Student: The target is a bacterial YbaK/aminoacyl-tRNA synthetase-associated domain-containing protein.

Target sequence: MSEIELNKSISSVLDRFEGKYELIKIDPEFADTIDFCEKYEFPLENSGNTIIVASKKISPVKFCACLVRASTRLDVNGMVKKLMDVRRLSFATPDQTTELTGMMVGGVTPFGLPDSIDVFVDQSVMDLDYVIIGGGSRSYKIKADPDIFNEFQNYKIIDGLSKNE

Starting minibinder: GLPSIFKKTEKYLRKNMPASLTIFRMFVKANSDRGNISKLSKEDKENFKEDIKEFLESRGPSFLVKEVEEEFAKH

The two are predicted to dock like this:
């Protein structure tokens, strides 16, 4: 019998934050945010989604990651476009996301991403007592103190990264 | 219309590719008002059409690409 282990790159990042996060082992069938919240009885307003965004029409492709509350709408064509300073962008395809991150699309986490990629975190995530985000697979969520996101060089807190509704 | 295509896509994804369901919903939410694209510029409509097609081809239901093209052609 074996336990499912976190991706090594993710666990190595989290080791320095002992006491500031909790791993939640989940049934992969309930990994989608809404299903997770109903099954495991967590408030939707405390869930975060990490979205990989990719530039279009330029080479090489520029990527960023955007962490927003699950109940909100990423301002991809406004704020993210401005932040990346590109003419055209969109959500990364599932294939681009998997290739860049080594993670399931429905389980992307900001932890363990390449240092060359900016991680934009919406201010409203920082206002939560805790945020539940993907664990890099469909078998885990990470319940984290958002203060962790202040500890990385490539993380930037953005007011207005997402919009309500 | 587009809302019908999005509902078909979600049903397909939930059954066949559940990992992609949440991101598809966020993608649609970020680029339209529940499928209403009337306020988008001509360029933004064309970009959204291309992005939908790329998504569908990456995680198929690629059989819906034709319906997307037909719906956007109606302007």
């Amino acid at each position: 019998m074996s336990e499912i282990e976190l991706n090594k790159s993710i666990s190595s990042v989290l080791d320095r934050f002992e006491g500031k996060y909790e791993l939640i082992k989940i049934d992969p069938e309930f990994a989608d945010t809404i299903d997770f919240c109903e099954k495991y009885e967590f408030p939707l307003e405390n869930s975060g989604n990490t979205i990989i965004v990719a530039s279009k029409k330029i080479s090489p492709v520029k990527f960023c990651a955007c962490l927003v509350r699950a109940s909100t709408r990423l301002d991809v064509n406004g704020m993210v476009k401005k932040l990346m300073d590109v003419r055209r962008l969109s959500f990364a395809t599932p294939d681009q996301t998997t290739e860049l991150t080594g993670m399931m699309v429905g389980g992307v986490t900001p932890f363990g991403l390449p240092d060359s990629i900016d991680v934009f975190v919406d201010q409203s995530v920082m206002d939560l007592d805790y945020v539940i985000i993907g664990g890099g697979s469909r078998s885990y969520k990470i319940k984290a103190d958002p203060d962790i996101f202040n500890e990385f060089q490539n993380y930037k807190i953005i007011d207005g990264l997402s919009k309500n509704e | 219309g587009l809302p019908s295509i999005f509902k078909k896509t979600e049903k397909y994804l939930r059954k066949n590719m559940p990992a992609s369901l949440t991101i598809f919903r966020m993608f649609v939410k970020a680029n339209s008002d529940r499928g209403n694209i009337s306020k988008l510029s001509k360029e933004d409509k064309e970009n959204f059409k291309e992005d939908i097609k790329e998504f569908l081809e990456s995680r198929g239901p690629s059989f819906l690409v034709k319906e997307v093209e037909e719906e956007f052609a109606k302007h």

Tutor: All structures and outcomes here come from computed predictions, not from measurements.

Student: The first mutant combines I23T in binder helix 2 with N47S and E54D in helix 3. I23 grazes target I51, F91 and V105, N47 hydrogen-bonds to target R88, and E54 pairs with target K56 and touches T93. What happens?

Tutor: It comes out ahead in the prediction and becomes the baseline. T23 settles against target F91, D54 keeps the salt bridge, and S47 only brushes target R88. Smaller side chains may let the helices seat differently, but no single edit can take credit.

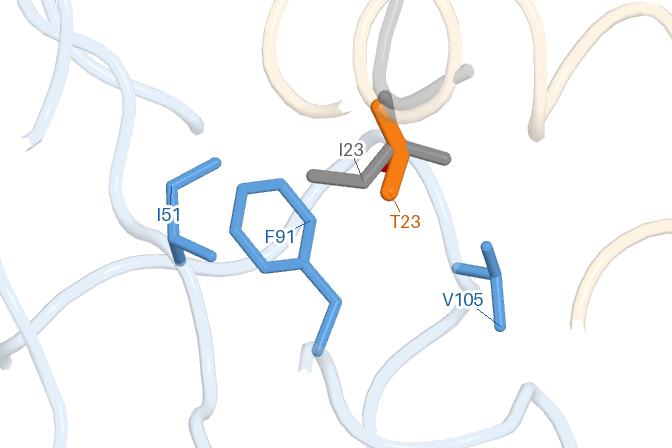
I23T beside target I51, F91 and V105, with the old side chain gray, the new one orange and target residues blue. Throughout, dashed lines are the polar contacts of just the one model drawn; the text counts only contacts that most of the models share.

Student: What about K29R and S47L? K29, in helix 2, hydrogen-bonds to the backbone of target A70 and T72, while S47 lies near target R88.

Tutor: This mutant comes out behind. R29 bonds to the backbone of target S71 instead, and L47 rests against target R88. Lysine may fit that backbone better, and leucine cannot complement arginine's charge.

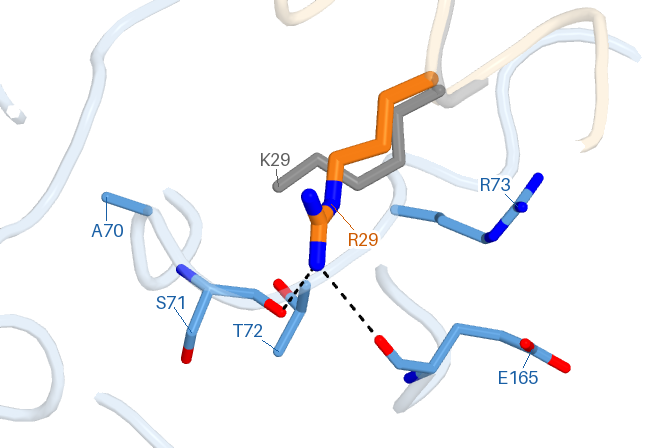
K29R with target A70, S71, T72, R73 and E165.

Student: And L21V with S47D? L21, in helix 2, leans on target D32, and S47 still just reaches target R88.

Tutor: The prediction puts it ahead, so both edits join the baseline. V21 keeps its contact, D47 forms a salt bridge with target R88, and binder E50 gains one with target K56. Charge pairing is a plausible reason, though valine may contribute.

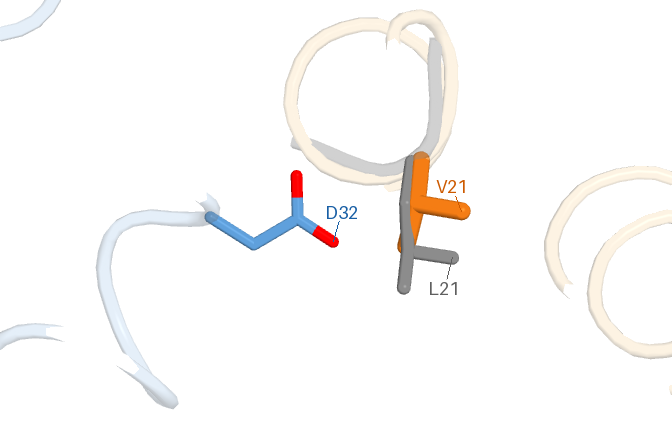
L21V next to target D32.

Student: How do F27W and R59N fare? F27, in helix 2, lies against target F91. R59, in helix 3, bonds to target A92's backbone and touches P94.

Tutor: They come out far behind. W27 spreads onto target V53, V76, L89 and S90, while N59 loses the backbone bond. Binder M26 also leaves target F91, so the larger ring may disturb its neighbors despite touching more surface.

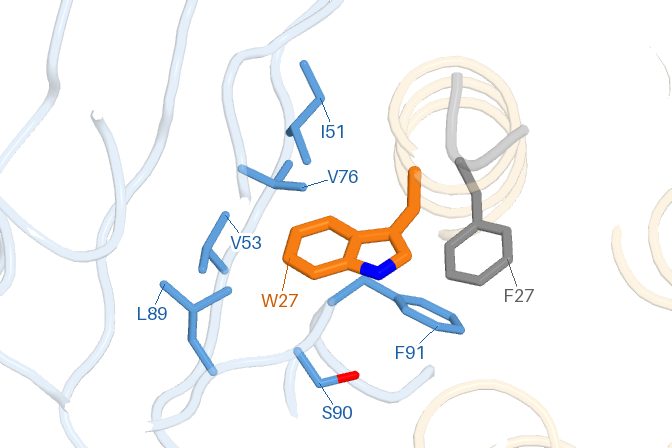
F27W among target I51, V53, V76, L89, S90 and F91.

Student: What of T23Y and M26S, in helix 2? Both original residues touch target F91, and M26 also covers target N49 and I51.

Tutor: The pair lands far behind. Y23 reaches target P94, V105 and A92's backbone, and S26 hydrogen-bonds to target N49 but gives up I51. New hydrogen bonds may not repay the lost nonpolar packing, or tyrosine may be too bulky.

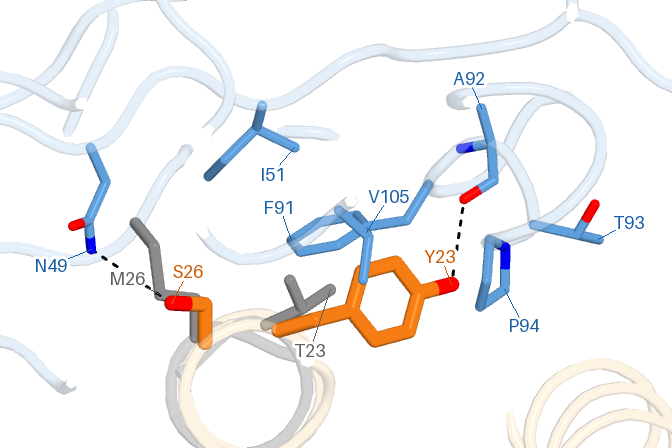
M26S and T23Y with target residues including N49, I51, F91 and A92.

Student: Next are A30G and D51S. A30, in helix 2, lightly contacts target R73, L74, V76, N77 and F91. D51, in helix 3, pairs with target K56 and R88.

Tutor: This one falls far behind, with no reliable placement of the binder, so contacts cannot explain it. Glycine may loosen the helix, and serine removes a charge facing basic residues.

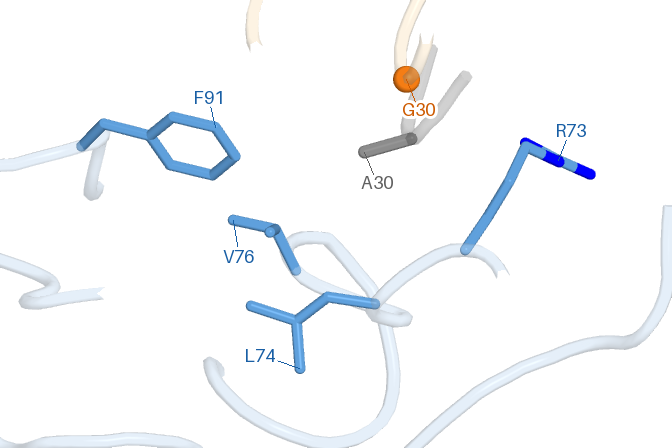
A30G near target R73, L74, V76 and F91.

Student: Suppose A30M replaces that alanine, alongside T22A? T22, also in helix 2, hydrogen-bonds to target D32 and the backbone of T33.

Tutor: The prediction places it far behind. M30 contacts target V76 and F91, but A22 has no lasting partner, and binder K29 and N31 lose their original hydrogen bonds. Either the missing hydroxyl or crowding by methionine could be responsible.

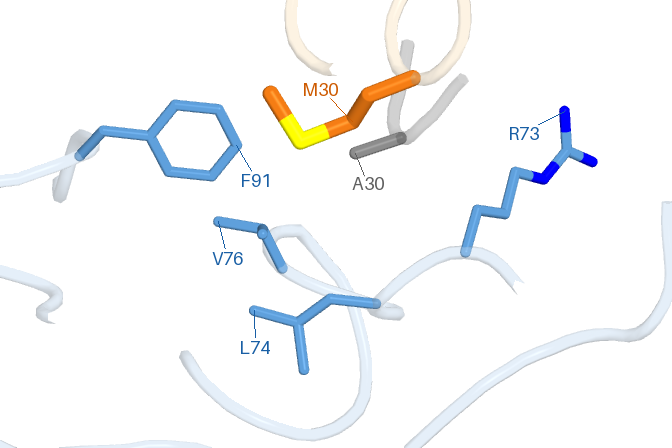
A30M beside target R73, L74, V76 and F91.

Student: What about R14F, R25E and R59E, one in each helix? R14 skims target D35, R25 rests on target I34, and R59 holds target A92 and P94.

Tutor: Together they come out far behind. F14 and E25 make no stable contact, E59 moves to target T93, and binder T22 loses its hydrogen bonds. Glutamate cannot donate arginine's backbone bond, and at position 25 it may be unwelcome near target D32 and D35.

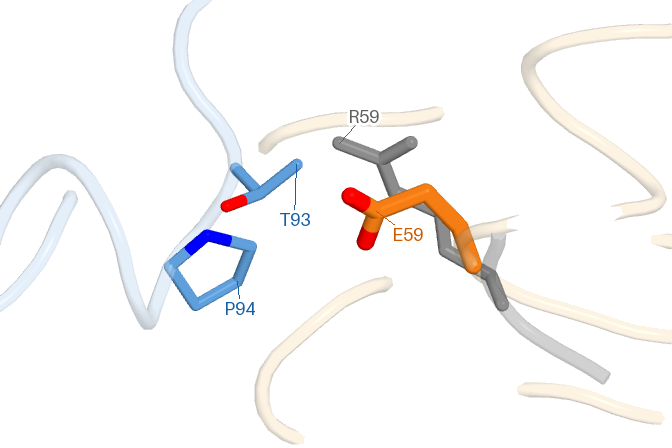
R59E with target T93 and P94, the old binder laid onto the new pose.

Student: And N31Y, D47N and D54E? N31, in helix 2, hydrogen-bonds to target N77, while D47 and D54 pair with target R88 and K56, respectively.

Tutor: That mutant ends up far behind, and its binding arrangement is too uncertain to read. Bulk at 31 and lost charge at 47 are possible causes.

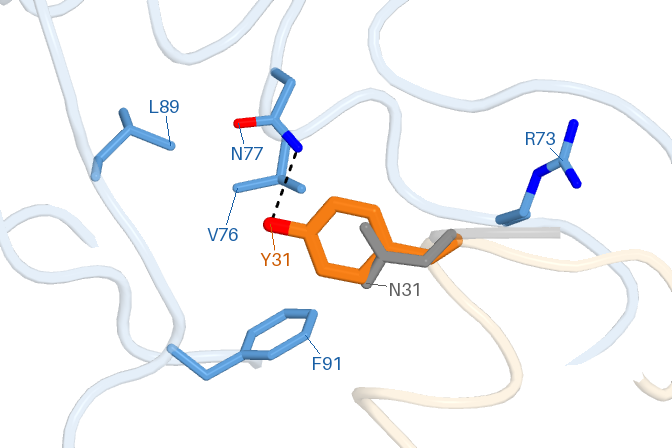
N31Y among target R73, V76, N77, L89 and F91.

Student: How about M26S, E50D and R59N? M26 covers target N49, I51 and F91. E50, in helix 3, bridges target K56, K57 and R88, and R59 bonds to target A92.

Tutor: It comes out behind. S26 retains only target F91, D50 scarcely reaches target K56 and R88, and N59 keeps only target P94. Each side chain is shorter, so lost reach probably matters.

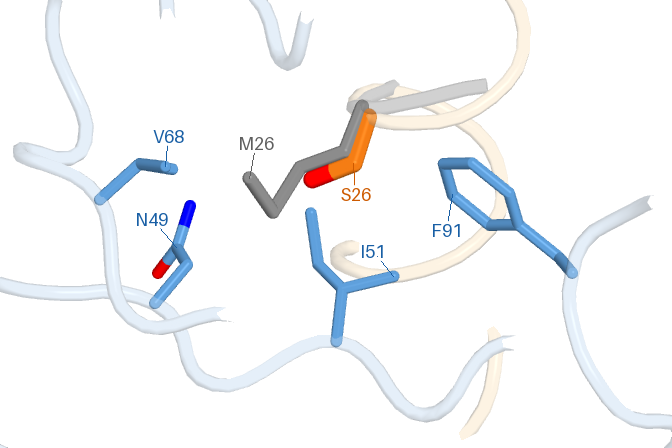
M26S with target N49, I51, V68 and F91.

Student: What if M26R is paired with N31D? M26 sits on that same patch, and N31 bonds to target N77.

Tutor: The result is far behind the baseline. Yet R26 keeps methionine's partners and adds a hydrogen bond to target N49, and D31 still bonds to target N77. These contacts don't explain the drop, though burying a charge beside target I51 and F91 may be costly.

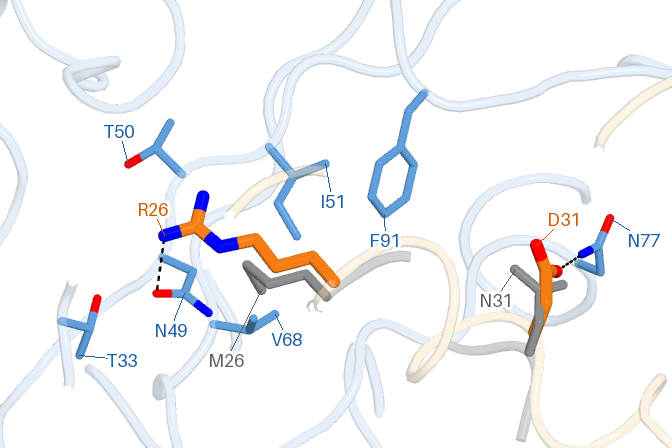
M26R and N31D with target residues including N49, I51, N77 and F91.

Student: Consider F27M, A30S and R34N. F27 meets target F91, A30 lies close to it, and R34, in a binder loop, grazes target N77.

Tutor: They finish far behind in the prediction. M27 still meets target F91, S30 bonds to target L74's backbone, and N34 loses contact. Binder T22's hydrogen bonds disappear too, suggesting that helix 2 sits differently.

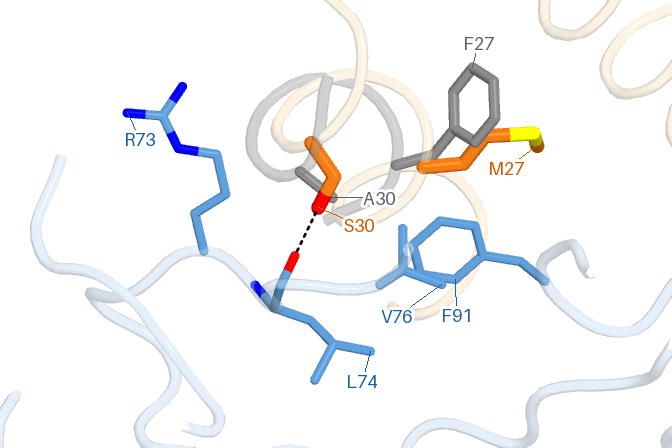
A30S and F27M beside target R73, L74, V76 and F91.

Student: What do the loop edits S32E and R34K do? S32 brushes target R73, and R34 brushes target N77.

Tutor: They put the design behind. E32 lies against target R73, while K34 stays marginal. Binder K29 loses its bond to target T72's backbone, which might outweigh the added contact.

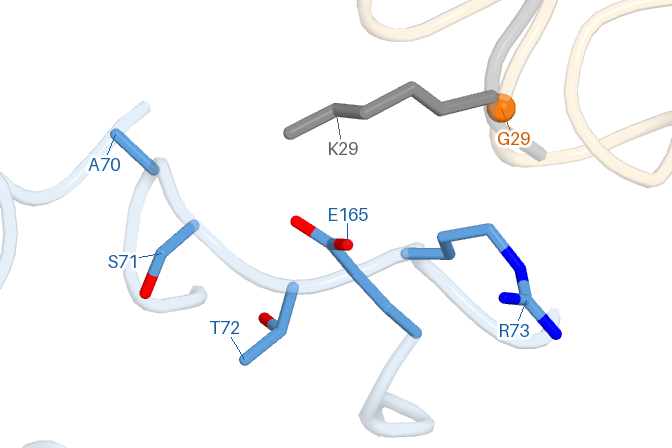
S32E and R34K near target R73 and N77.

Student: And K29G with E50Y? K29 bonds to the backbone of target A70 and T72, and E50 pairs with target K56, K57 and R88.

Tutor: This mutant comes out far behind. G29 makes only a backbone hydrogen bond with target R73, Y50 hardly reaches target R88, and binder D51 loses target K56. Removing polar anchors from both helices is the likely cost.

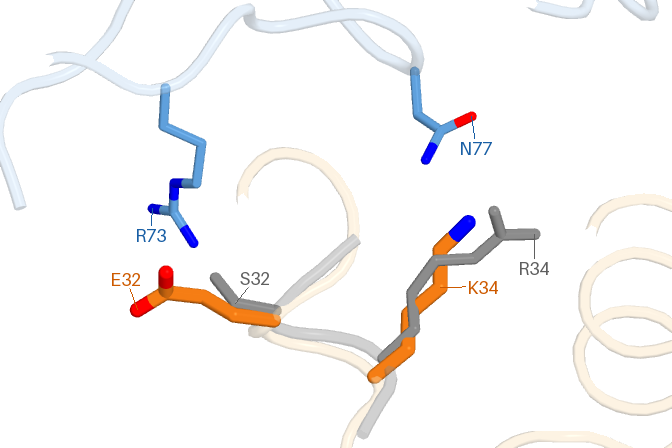
K29G with target A70, S71, T72, R73 and E165.

Student: What about S20T, A30V and R59W? S20, in helix 2, skims target V105, A30 sits near target V76 and F91, and R59 holds target A92 and P94.

Tutor: The prediction leaves it far behind, without a dependable bound structure. All three side chains grow, so crowding is conceivable, but no contacts confirm it.

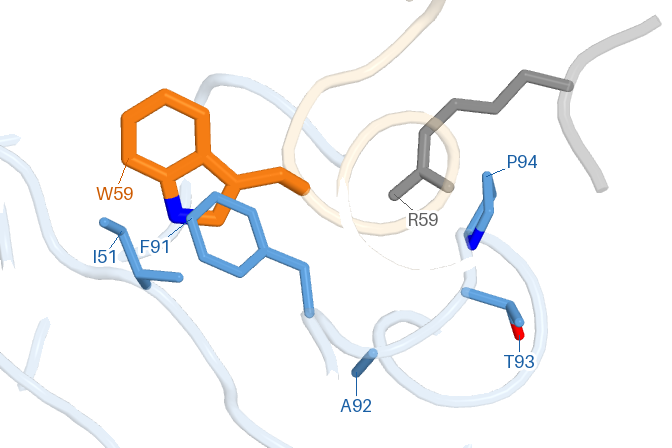
R59W with target I51, F91, A92, T93 and P94, the mutant laid onto the baseline's pose.

Student: How does T23Y do with S58A? T23 touches target F91, and S58, in helix 3, touches target T93.

Tutor: It comes out far behind. Y23 contacts target F91 and V105 and bonds to A92's backbone, while binder R59 loses its own bond there and A58 disengages. Both T23Y mutants also separate binder M17 from target P94, hinting that tyrosine displaces useful contacts.

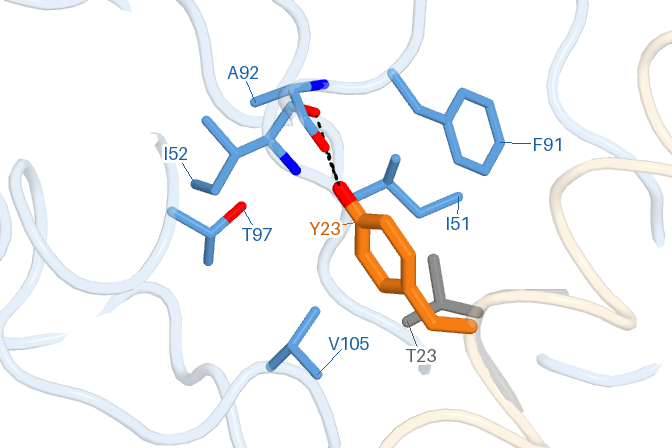
T23Y among target I51, I52, F91, A92, T97 and V105.

Student: Which design is best overall?

Tutor: The baseline carrying L21V, I23T, N47D and E54D. It comes out ahead of the start, and its interface is predicted with confidence.

Final sequence: GLPSIFKKTEKYLRKNMPASVTTFRMFVKANSDRGNISKLSKEDKEDFKEDIKDFLESRGPSFLVKEVEEEFAKH

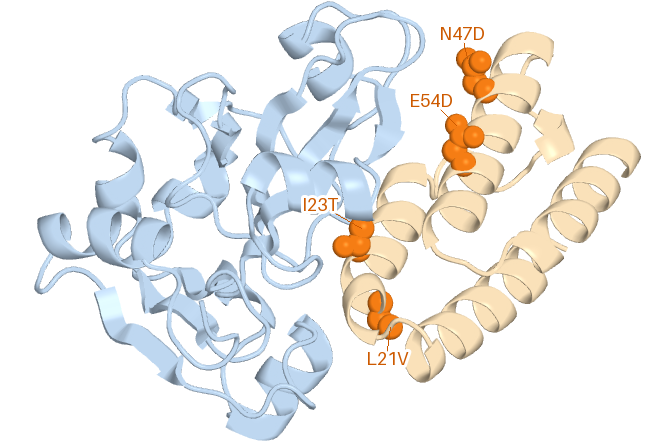
The final complex, with the target pale blue, the binder pale orange and side chains that differ from the start as orange spheres.

Student: So what does this target want from a binder?

Tutor: Because the edits come in groups, preferences at single positions are inferences. On binder helix 2, the predictions favor nonpolar M26 and F27 against target F91, flanked by small T23 and A30. Around them, binder T22, K29 and N31 supply hydrogen bonds.

On helix 3, they favor acidic D47, E50, D51 and D54 facing target K56, K57 and R88, with glutamate's reach at 50, plus binder R59 reaching target A92's backbone. They disfavor larger rings at 23 or 27, a small polar or charged residue at 26, replacing alanine at 30, and giving up the salt bridges or backbone bonds that surround the nonpolar center.